Side-chain replacements in a minibinder for an Aha1-like domain

The surface covered by the binder is a patch of aromatic side chains, contributed by strands, loops and a helix and bordered by charged, largely acidic residues. It belongs to an Activator of Hsp90 ATPase homologue 1/2-like C-terminal domain-containing protein from Planococcaceae. Every structure and outcome described here is computed, not measured.

Target sequence: MRAEIIQDKQGYTATFSRTLAHTPQSVWQMLTDNQKLKQWFSELSVEDLKEGGTMRFDFEDGSYEELAILEYEEGSILGFEWWKDQVHFEVRSLNRDTQLLLIETIRQITPHTAKDLTGWHVCLDVIQARLDGAEIDRDQEWQKELPEYERLLDSLTGSLG

Starting binder sequence: MPILTFRFPGNATIEIYADGDFEVIDEEEYNELTDEEKEEVERLARLAARFARRNGPAIFLLYQRILELFERRRRRRRQ

The predicted pose of the binder on its target:
């Protein structure tokens, strides 16, 4: 399911929602256990898991960036800086399933916003596949979804012209 | 053919190639960056080439880093 994007005074909010046939604990571990994180986002890791703590983004040249954890609630909420934007994960019980929300605040749509949204979409597809014990072709998912996110953003920015 | 194009509205456009080289289109704003800032653009472009079409959130992060260099130059111009 593709993100819903809402314009507000501060810019835009993109909300991804997935219903997963797995426990909240197992979904939470996909977000917070570094061995699990590597399965869907190998550059990203937890350095200090708490409010005011740190996510770490490792670049391939040995440099890295520290991203402040802005919101933290054990088992349910992990929100952190994404440069000047914010990324917020939320894990909720939903009957026998788990709802995983990914909410990104976006100050400004840029020529690269579609790539960012597509990347998060594919990350969520990989999370589900890993929990299900299934194989997934990330490049194929990317190629399929990128034009859809480009069209979605074009409809938002071109609706007034 | 570039593998990635960074368009900075109101600023330069940077075309990035698979080997990490890049070409600047409408280079006026780029030419006003300091030597240190140009070196950082080169580093960020090489990193972006490595992430290319496979890691969109990483590409976005690198794009934002380059955008900040142009915004820093813009702030200097106003002062």
């Amino acid at each position: 399911m593709r993100a819903e994007i809402i314009q507000d005074k501060q810019g835009y909010t993109a909300t991804f929602s997935r219903t997963l046939a797995h426990t909240p604990q197992s979904v939470w571990q996909m977000l917070t256990d570094n061995q699990k994180l590597k399965q869907w986002f190998s550059e990203l890791s937890v350095e200090d898991l708490k409010e005011g703590g740190t996510m770490r983004f490792d670049f391939e040249d040995g440099s890295y960036e520290e991203l402040a954890i802005l919101e933290y609630e054990e088992g349910s909420i992990l929100g952190f800086e994404w440069w000047k934007d914010q990324v917020h994960f939320e894990v909720r019980s939903l009957n026998r399933d788990t709802q995983l929300l990914l909410i990104e605040t976006i100050r400004q749509i840029t020529p690269h916003t579609a790539k960012d949204l597509t990347g998060w979409h594919v990350c969520l597809d990989v999370i589900q596949a890993r929990l299900d014990g299934a194989e997934i072709d990330r490049d194929q998912e990317w190629q399929k979804e990128l034009p859809e996110y480009e069209r979605l953003l074009d409809s938002l920015t071109g609706s007034l012209g | 053919m570039p593998i990635l194009t960074f368009r900075f509205p109101g600023n330069a456009t940077i075309e990035i190639y698979a080997d990490g080289d890049f070409e600047v289109i409408d280079e006026e704003e780029y030419n006003e960056l300091t030597d240190e800032e140009k070196e950082e653009v080169e580093r960020l472009a090489r990193l972006a080439a490595r992430f290319a079409r496979r890691n969109g959130p990483a590409i976005f992060l690198l794009y934002q880093r380059i955008l900040e260099l142009f915004e820093r130059r813009r702030r200097r111009r106003r002062q």

The binder has 79 residues. Its third helix lies across target F57, F59, W82 and W83, its second helix faces target E43 and D61, and its first strand runs past target P111, H112 and K115. Each round alters the template, meaning the best design so far. Replacements are always in the binder.

1. N55->K is expected to enhance affinity greatly. The loop asparagine hydrogen-bonds to target E43, whereas lysine lies against target R138, D139 and W142 and forms a salt bridge with D139. Binder R50 also gains a hydrogen bond to the backbone of target E60. Engaging an additional patch probably helps, and this design becomes the template.

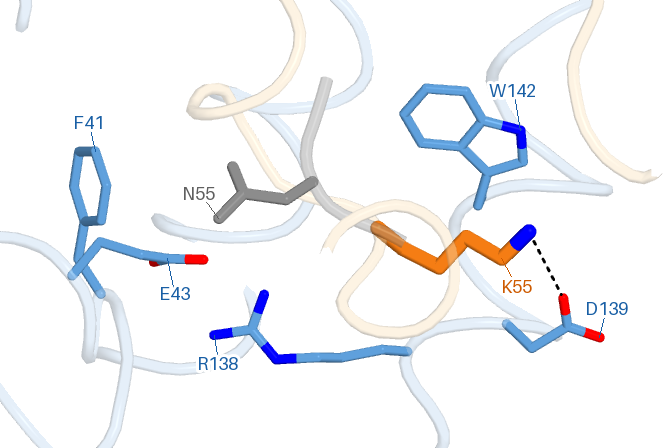
N55->K near target E43, R138, D139 and W142, with the old side chain gray, the new one orange and target residues blue. Each close-up shows one of several predicted models, with close polar atoms joined by dashes; a bond that most other predictions lack is treated as absent in the text.

2. F51->R + K55->H + A58->K + R65->Y gives a much poorer predicted binder. No reliable complex emerges, so the new contacts are unknown. Binder F51 and A58 both touch target F57 in the template, and long, charged side chains may be ill suited beside that ring.

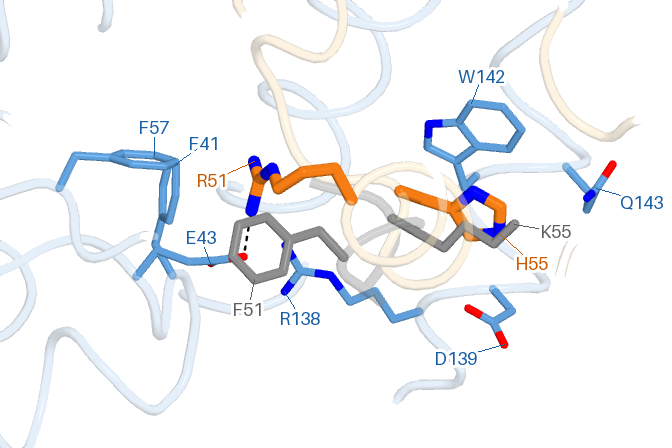
K55->H and F51->R with target E43, F57, D139 and W142.

3. P57->L + A58->W + L61->K + Q64->Y is predicted to be strongly deleterious. Again the binder cannot be placed with confidence. In the template, P57 nestles against target F41, G119, W120 and C123, and L61 against target F57, W82 and W83. Added bulk and a buried charge are plausible causes.

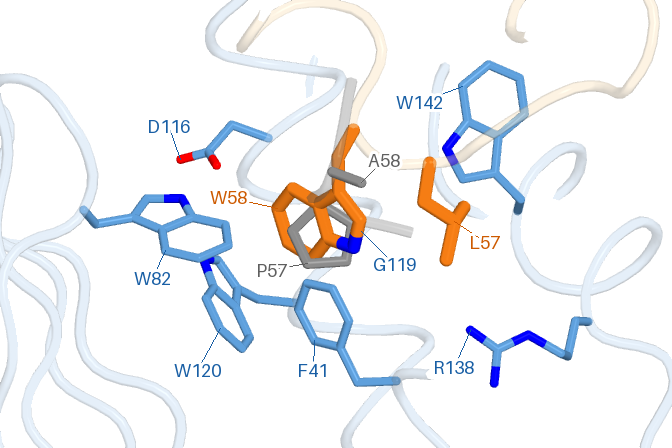
A58->W and P57->L with target F41, W82, G119 and W120.

4. R7->E + F51->T + A58->Q + Y63->P is predicted to weaken binding severely. The binder shifts, and Q58 moves to target W82, K115 and D116. Threonine merely grazes target F59 where phenylalanine made broad contact, while E7 and P63 find no stable partner. Proline may also distort the third helix.

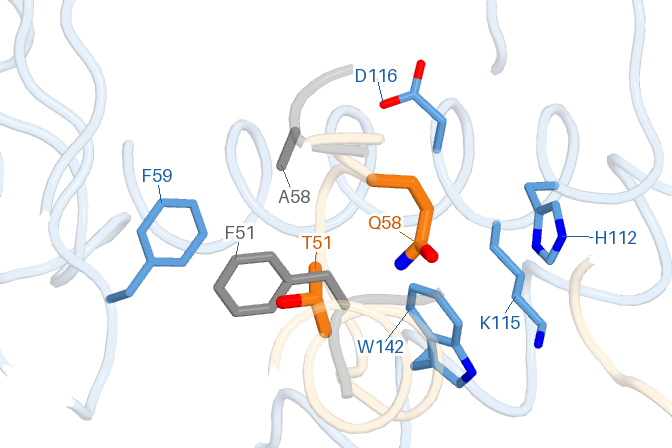
A58->Q and F51->T with target F59, K115 and D116, the old binder superimposed on the new pose.

5. F60->Y + L61->Y + Y63->S + R65->F is predicted to be neutral. Y60 stays against target W82 and D116, Y61 extends to target E65 and L67, and S63 hydrogen-bonds to target H112. F65 keeps the contacts with target F59 and W83 but forfeits the salt bridge to E65. Gains and losses may cancel, and the template is retained.

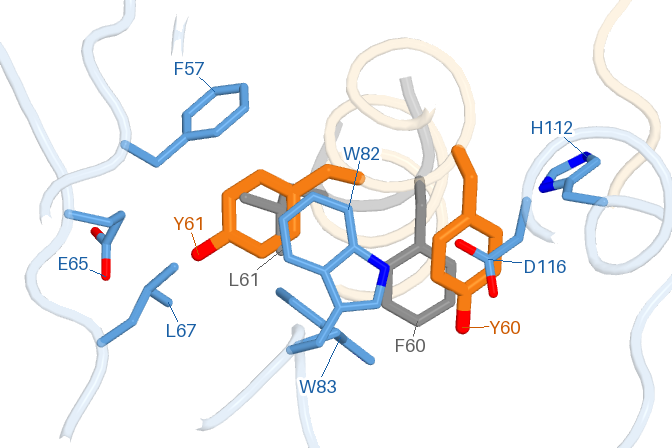
F60->Y and L61->Y with target F57, L67, W82, W83 and H112.

6. R50->E + R54->E + K55->L + Y63->S is expected to reduce affinity sharply. No dependable pose results. Template R50 hydrogen-bonds to the backbone of target F59 and E60, and R54 forms salt bridges with target E43 and E60. Glutamates would probably be repelled by this acidic edge.

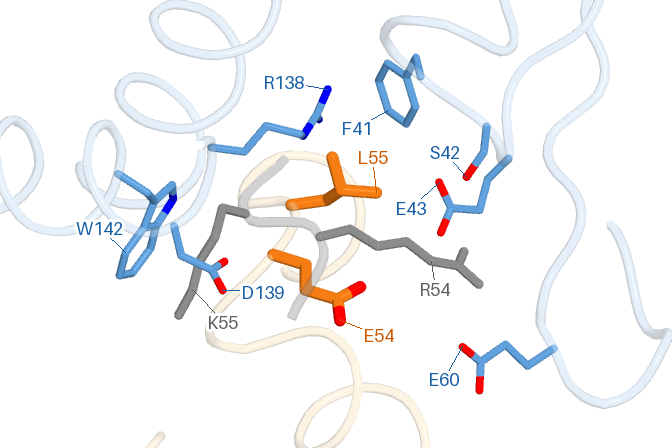
K55->L and R54->E with target E43, E60, D139 and W142.

7. R7->E + L61->I + Q64->M + R65->K yields a better predicted binder. E7 still touches target P111, and I61 adds target F59 to the aromatic partners of leucine. M64 trades a hydrogen bond to target W83 for purely nonpolar contact, and K65 preserves the salt bridge with target E65. Improved hydrophobic packing is a reasonable explanation, though no replacement is tested alone. All four enter the template.

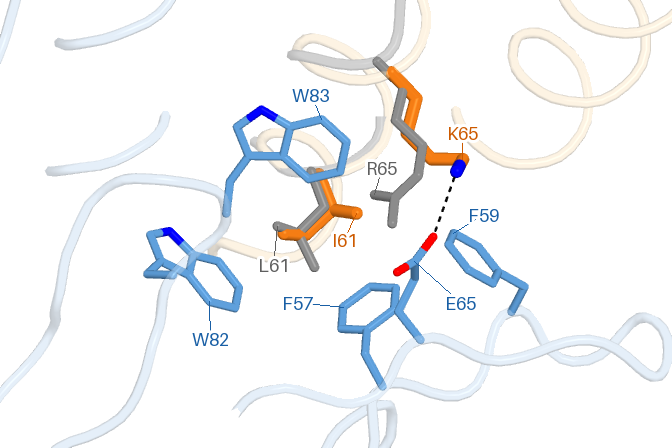
L61->I and R65->K with target F57, F59, E65, W82 and W83.

8. F6->Y + L47->V is predicted to strengthen binding. Tyrosine rests on target H112 as phenylalanine does, and valine takes over from leucine against target F59. The unchanged partners leave the gain unexplained. Both replacements are carried forward.

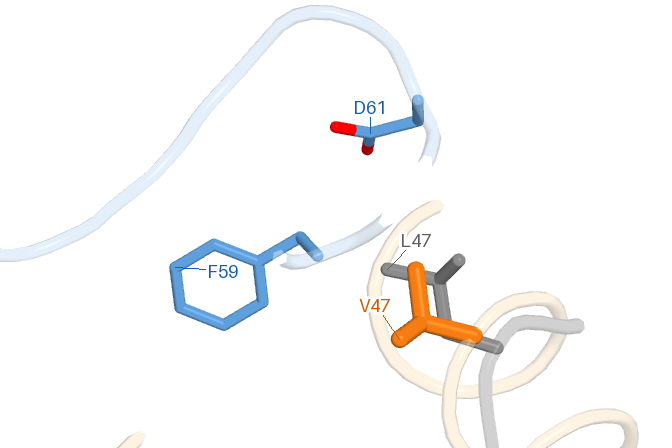
L47->V with target F59 and D61.

9. R50->N is expected to leave affinity essentially unchanged. Arginine hydrogen-bonds to the backbone of target F59 and E60, while the shorter asparagine bonds only to E60. A positive charge thus seems dispensable here. The template keeps arginine.

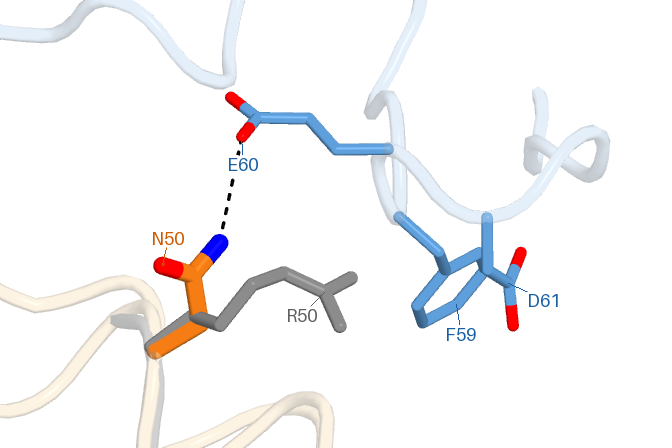
R50->N with target F59, E60 and D61.

10. Y6->S + E7->Y + K55->R + M64->E makes a far poorer predicted binder. S6 hydrogen-bonds to target H112, Y7 only brushes target P111 and H112, and R55 keeps the bridge to target D139 but loses R138. E64 leaves target W83 to pair with target R107. The new polar interactions apparently fail to repay the lost packing.

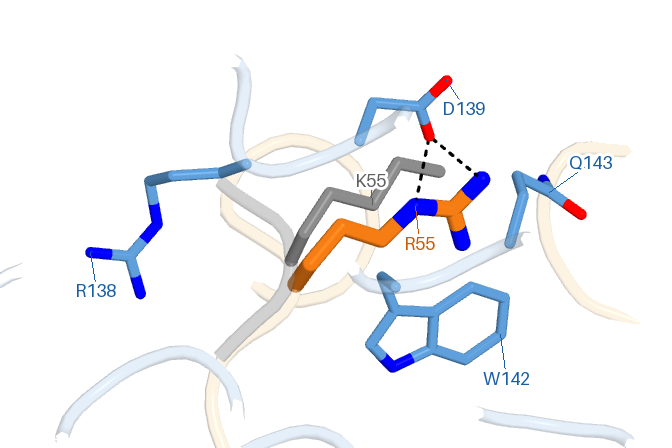
K55->R with target R138, D139 and W142.

11. G56->T is predicted to be deleterious. The loop glycine makes only glancing contact, whereas threonine presses against target F41 and C123. Binder P57 loses C123, and binder R54 and A58 lose packing against target E43. The branched side chain probably displaces its neighbours or restricts the turn into the third helix.

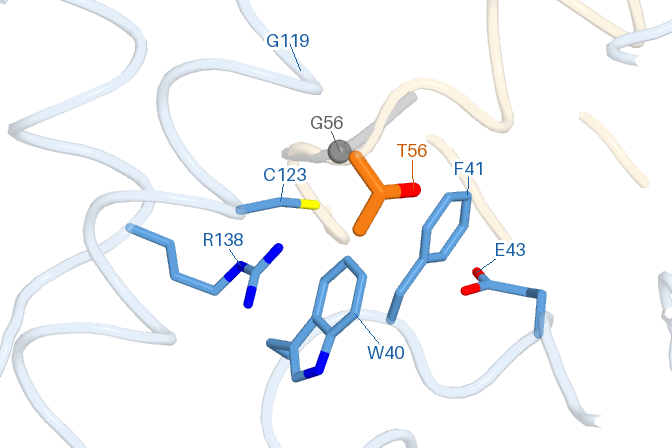
G56->T with target F41, E43, G119 and C123.

12. V47->L + F51->N + A58->M + I59->L is expected to reduce affinity substantially. L47 remains on target F59, M58 reaches target F41, and L59 extends to target K115 and D116. N51 retains none of the ring's contacts with target E43, F57, F59 and E60, and binder R50 loses its backbone hydrogen bonds. Removing the ring is a likely contributor.

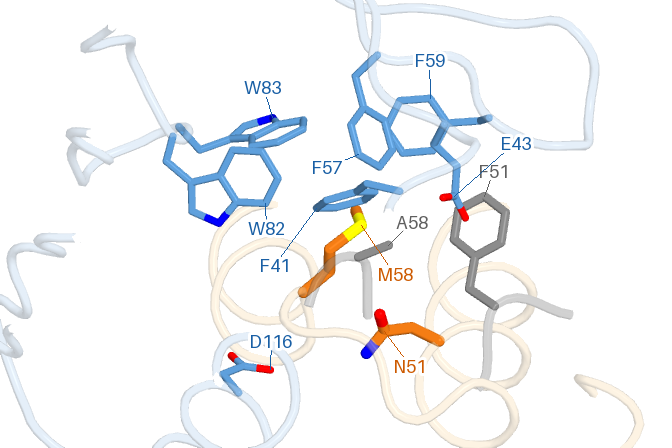
A58->M and F51->N with target F41, E43, F57, F59 and D116.

13. R50->K + F51->E is predicted to weaken binding greatly. Lysine exchanges the backbone hydrogen bonds for a salt bridge with target E60. Glutamate abandons the aromatic packing and sits near the like charge of target E43, which is presumably costly. The binder's first strand also loses target P111 and K115.

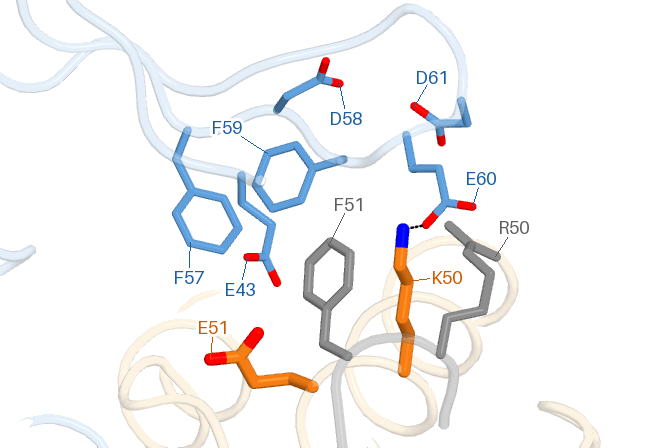
F51->E and R50->K with target E43, F57, F59 and E60.

14. K55->N is predicted to be neutral. Although this reverses round 1, asparagine now lies against target R138, D139 and W142, as lysine does, without the salt bridge. Occupying this patch may therefore matter more than pairing charges, and the rest of the template may now hold the loop in place. Lysine is retained.

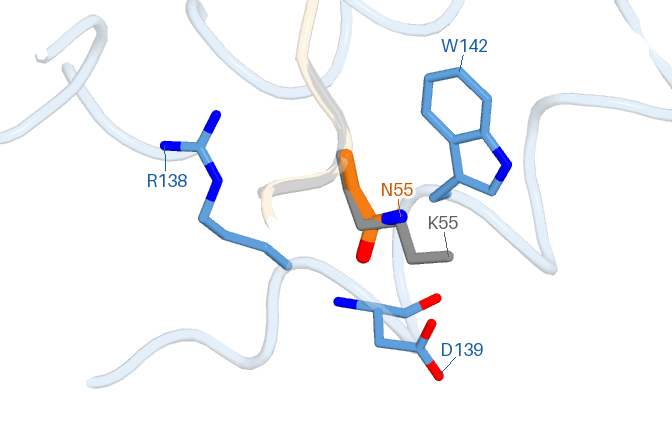
K55->N with target R138, D139 and W142.

15. E7->F + P9->A + R50->I + F60->Y is predicted to be highly deleterious. F7 keeps target P111 but A9 loses it, and I50 cannot make arginine's side-chain hydrogen bonds. Y60 bonds to target T110 and leaves W82 and W83. Since tyrosine is tolerated there in round 5, its effect may depend on the accompanying changes.

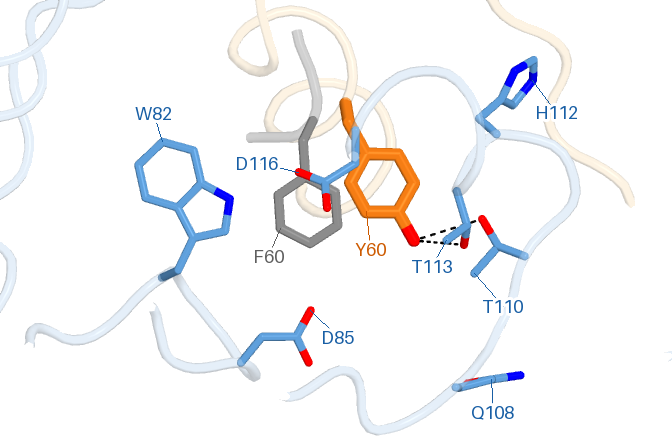
F60->Y with target W82, T110, H112, T113 and D116.

16. E7->R + R50->Y + K55->R + F60->A produces a poorer predicted binder. The pose shifts, R7 has no lasting partner, Y50 hydrogen-bonds to target E43, and R55 keeps target D139 and W142 but loses R138. Alanine touches target H112 and D116 but not W82 or W83, so lost aromatic packing may be partly responsible.

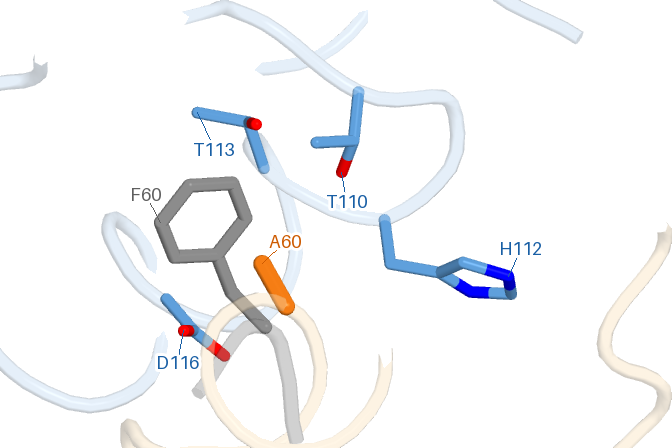
F60->A with target T110, H112 and D116, the old binder superimposed on the new pose.

17. R54->K + E68->K is expected to reduce affinity markedly. K54 preserves the salt bridges with target E43 and E60, but not the packing on E43 or the backbone hydrogen bond involving target R138. K68 loses the glutamate's faint contact with target W83 and K84, and may be repelled by the latter. Charge alone at position 54 may be insufficient.

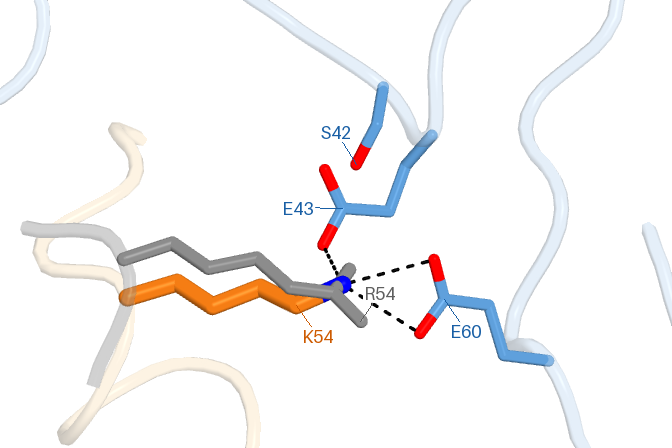
R54->K with target S42, E43 and E60.

18. R54->L + Y63->F gives a considerably poorer predicted binder. Leucine keeps the backbone hydrogen bond involving target R138 but cannot form salt bridges with target E43 and E60. F63 stays on target H112 and loses T110. Leaving the acidic edge without its partner is the likelier cause.

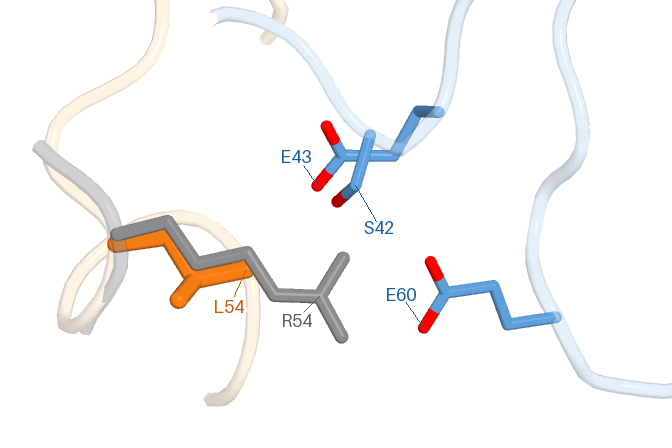
R54->L with target S42, E43 and E60.

19. R50->H is predicted to weaken binding sharply. Histidine hydrogen-bonds to target E60 and loses the bond to target F59, much like the tolerated asparagine, so these contacts do not explain the result. The ring may disturb the wider fit, since binder K55 loses target R138 and binder A58 loses target E43.

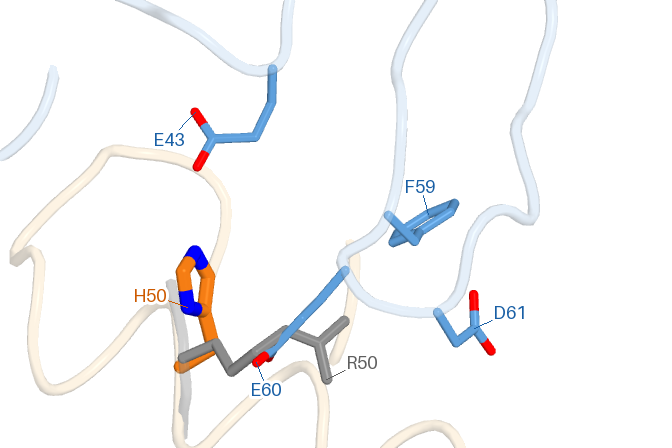
R50->H with target E43, F59, E60 and D61.

The best design overall is the template from round 8, a far better predicted binder than the starting design. It carries F6->Y + R7->E + L47->V + N55->K + L61->I + Q64->M + R65->K.

Final binder sequence: MPILTYEFPGNATIEIYADGDFEVIDEEEYNELTDEEKEEVERLARVAARFARRKGPAIFILYMKILELFERRRRRRRQ

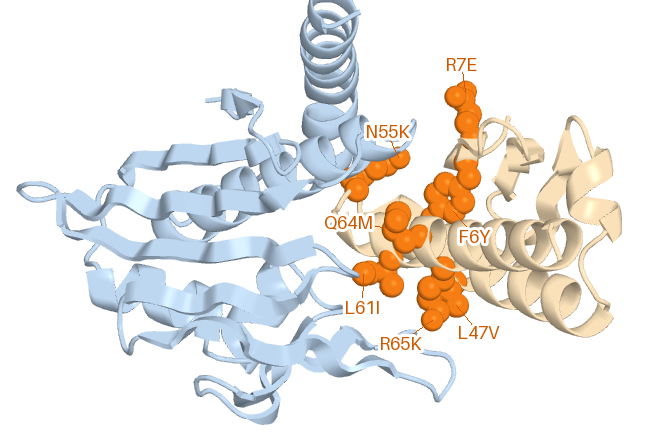
The final complex, with the target pale blue, the binder pale orange and side chains that differ from the start as orange spheres.

The predictions favor a nonpolar centre matched to the target's aromatic patch. Binder F51 covers target F57 and F59, F60 meets target W82 and W83, and I61 spans both pairs, flanked by V47 and M64. The stretch G56, P57 and A58 appears best kept small. Binder Y6 and Y63 rest on target H112, and P9 on target P111.

At the acidic border, the models favor arginine at binder position 54 against target E43 and E60, and arginine or asparagine at 50. Lysine at 55 lies on target R138, D139 and W142, where asparagine also serves in the later template, and lysine at 65 pairs with target E65. The predictions argue against threonine at 56 and histidine at 50, each tested alone. On the weaker evidence of combined replacements, they also disfavor polar or charged residues at 51, larger ones at 57 and 58, removal of R54, and glutamates facing the target's acidic edge.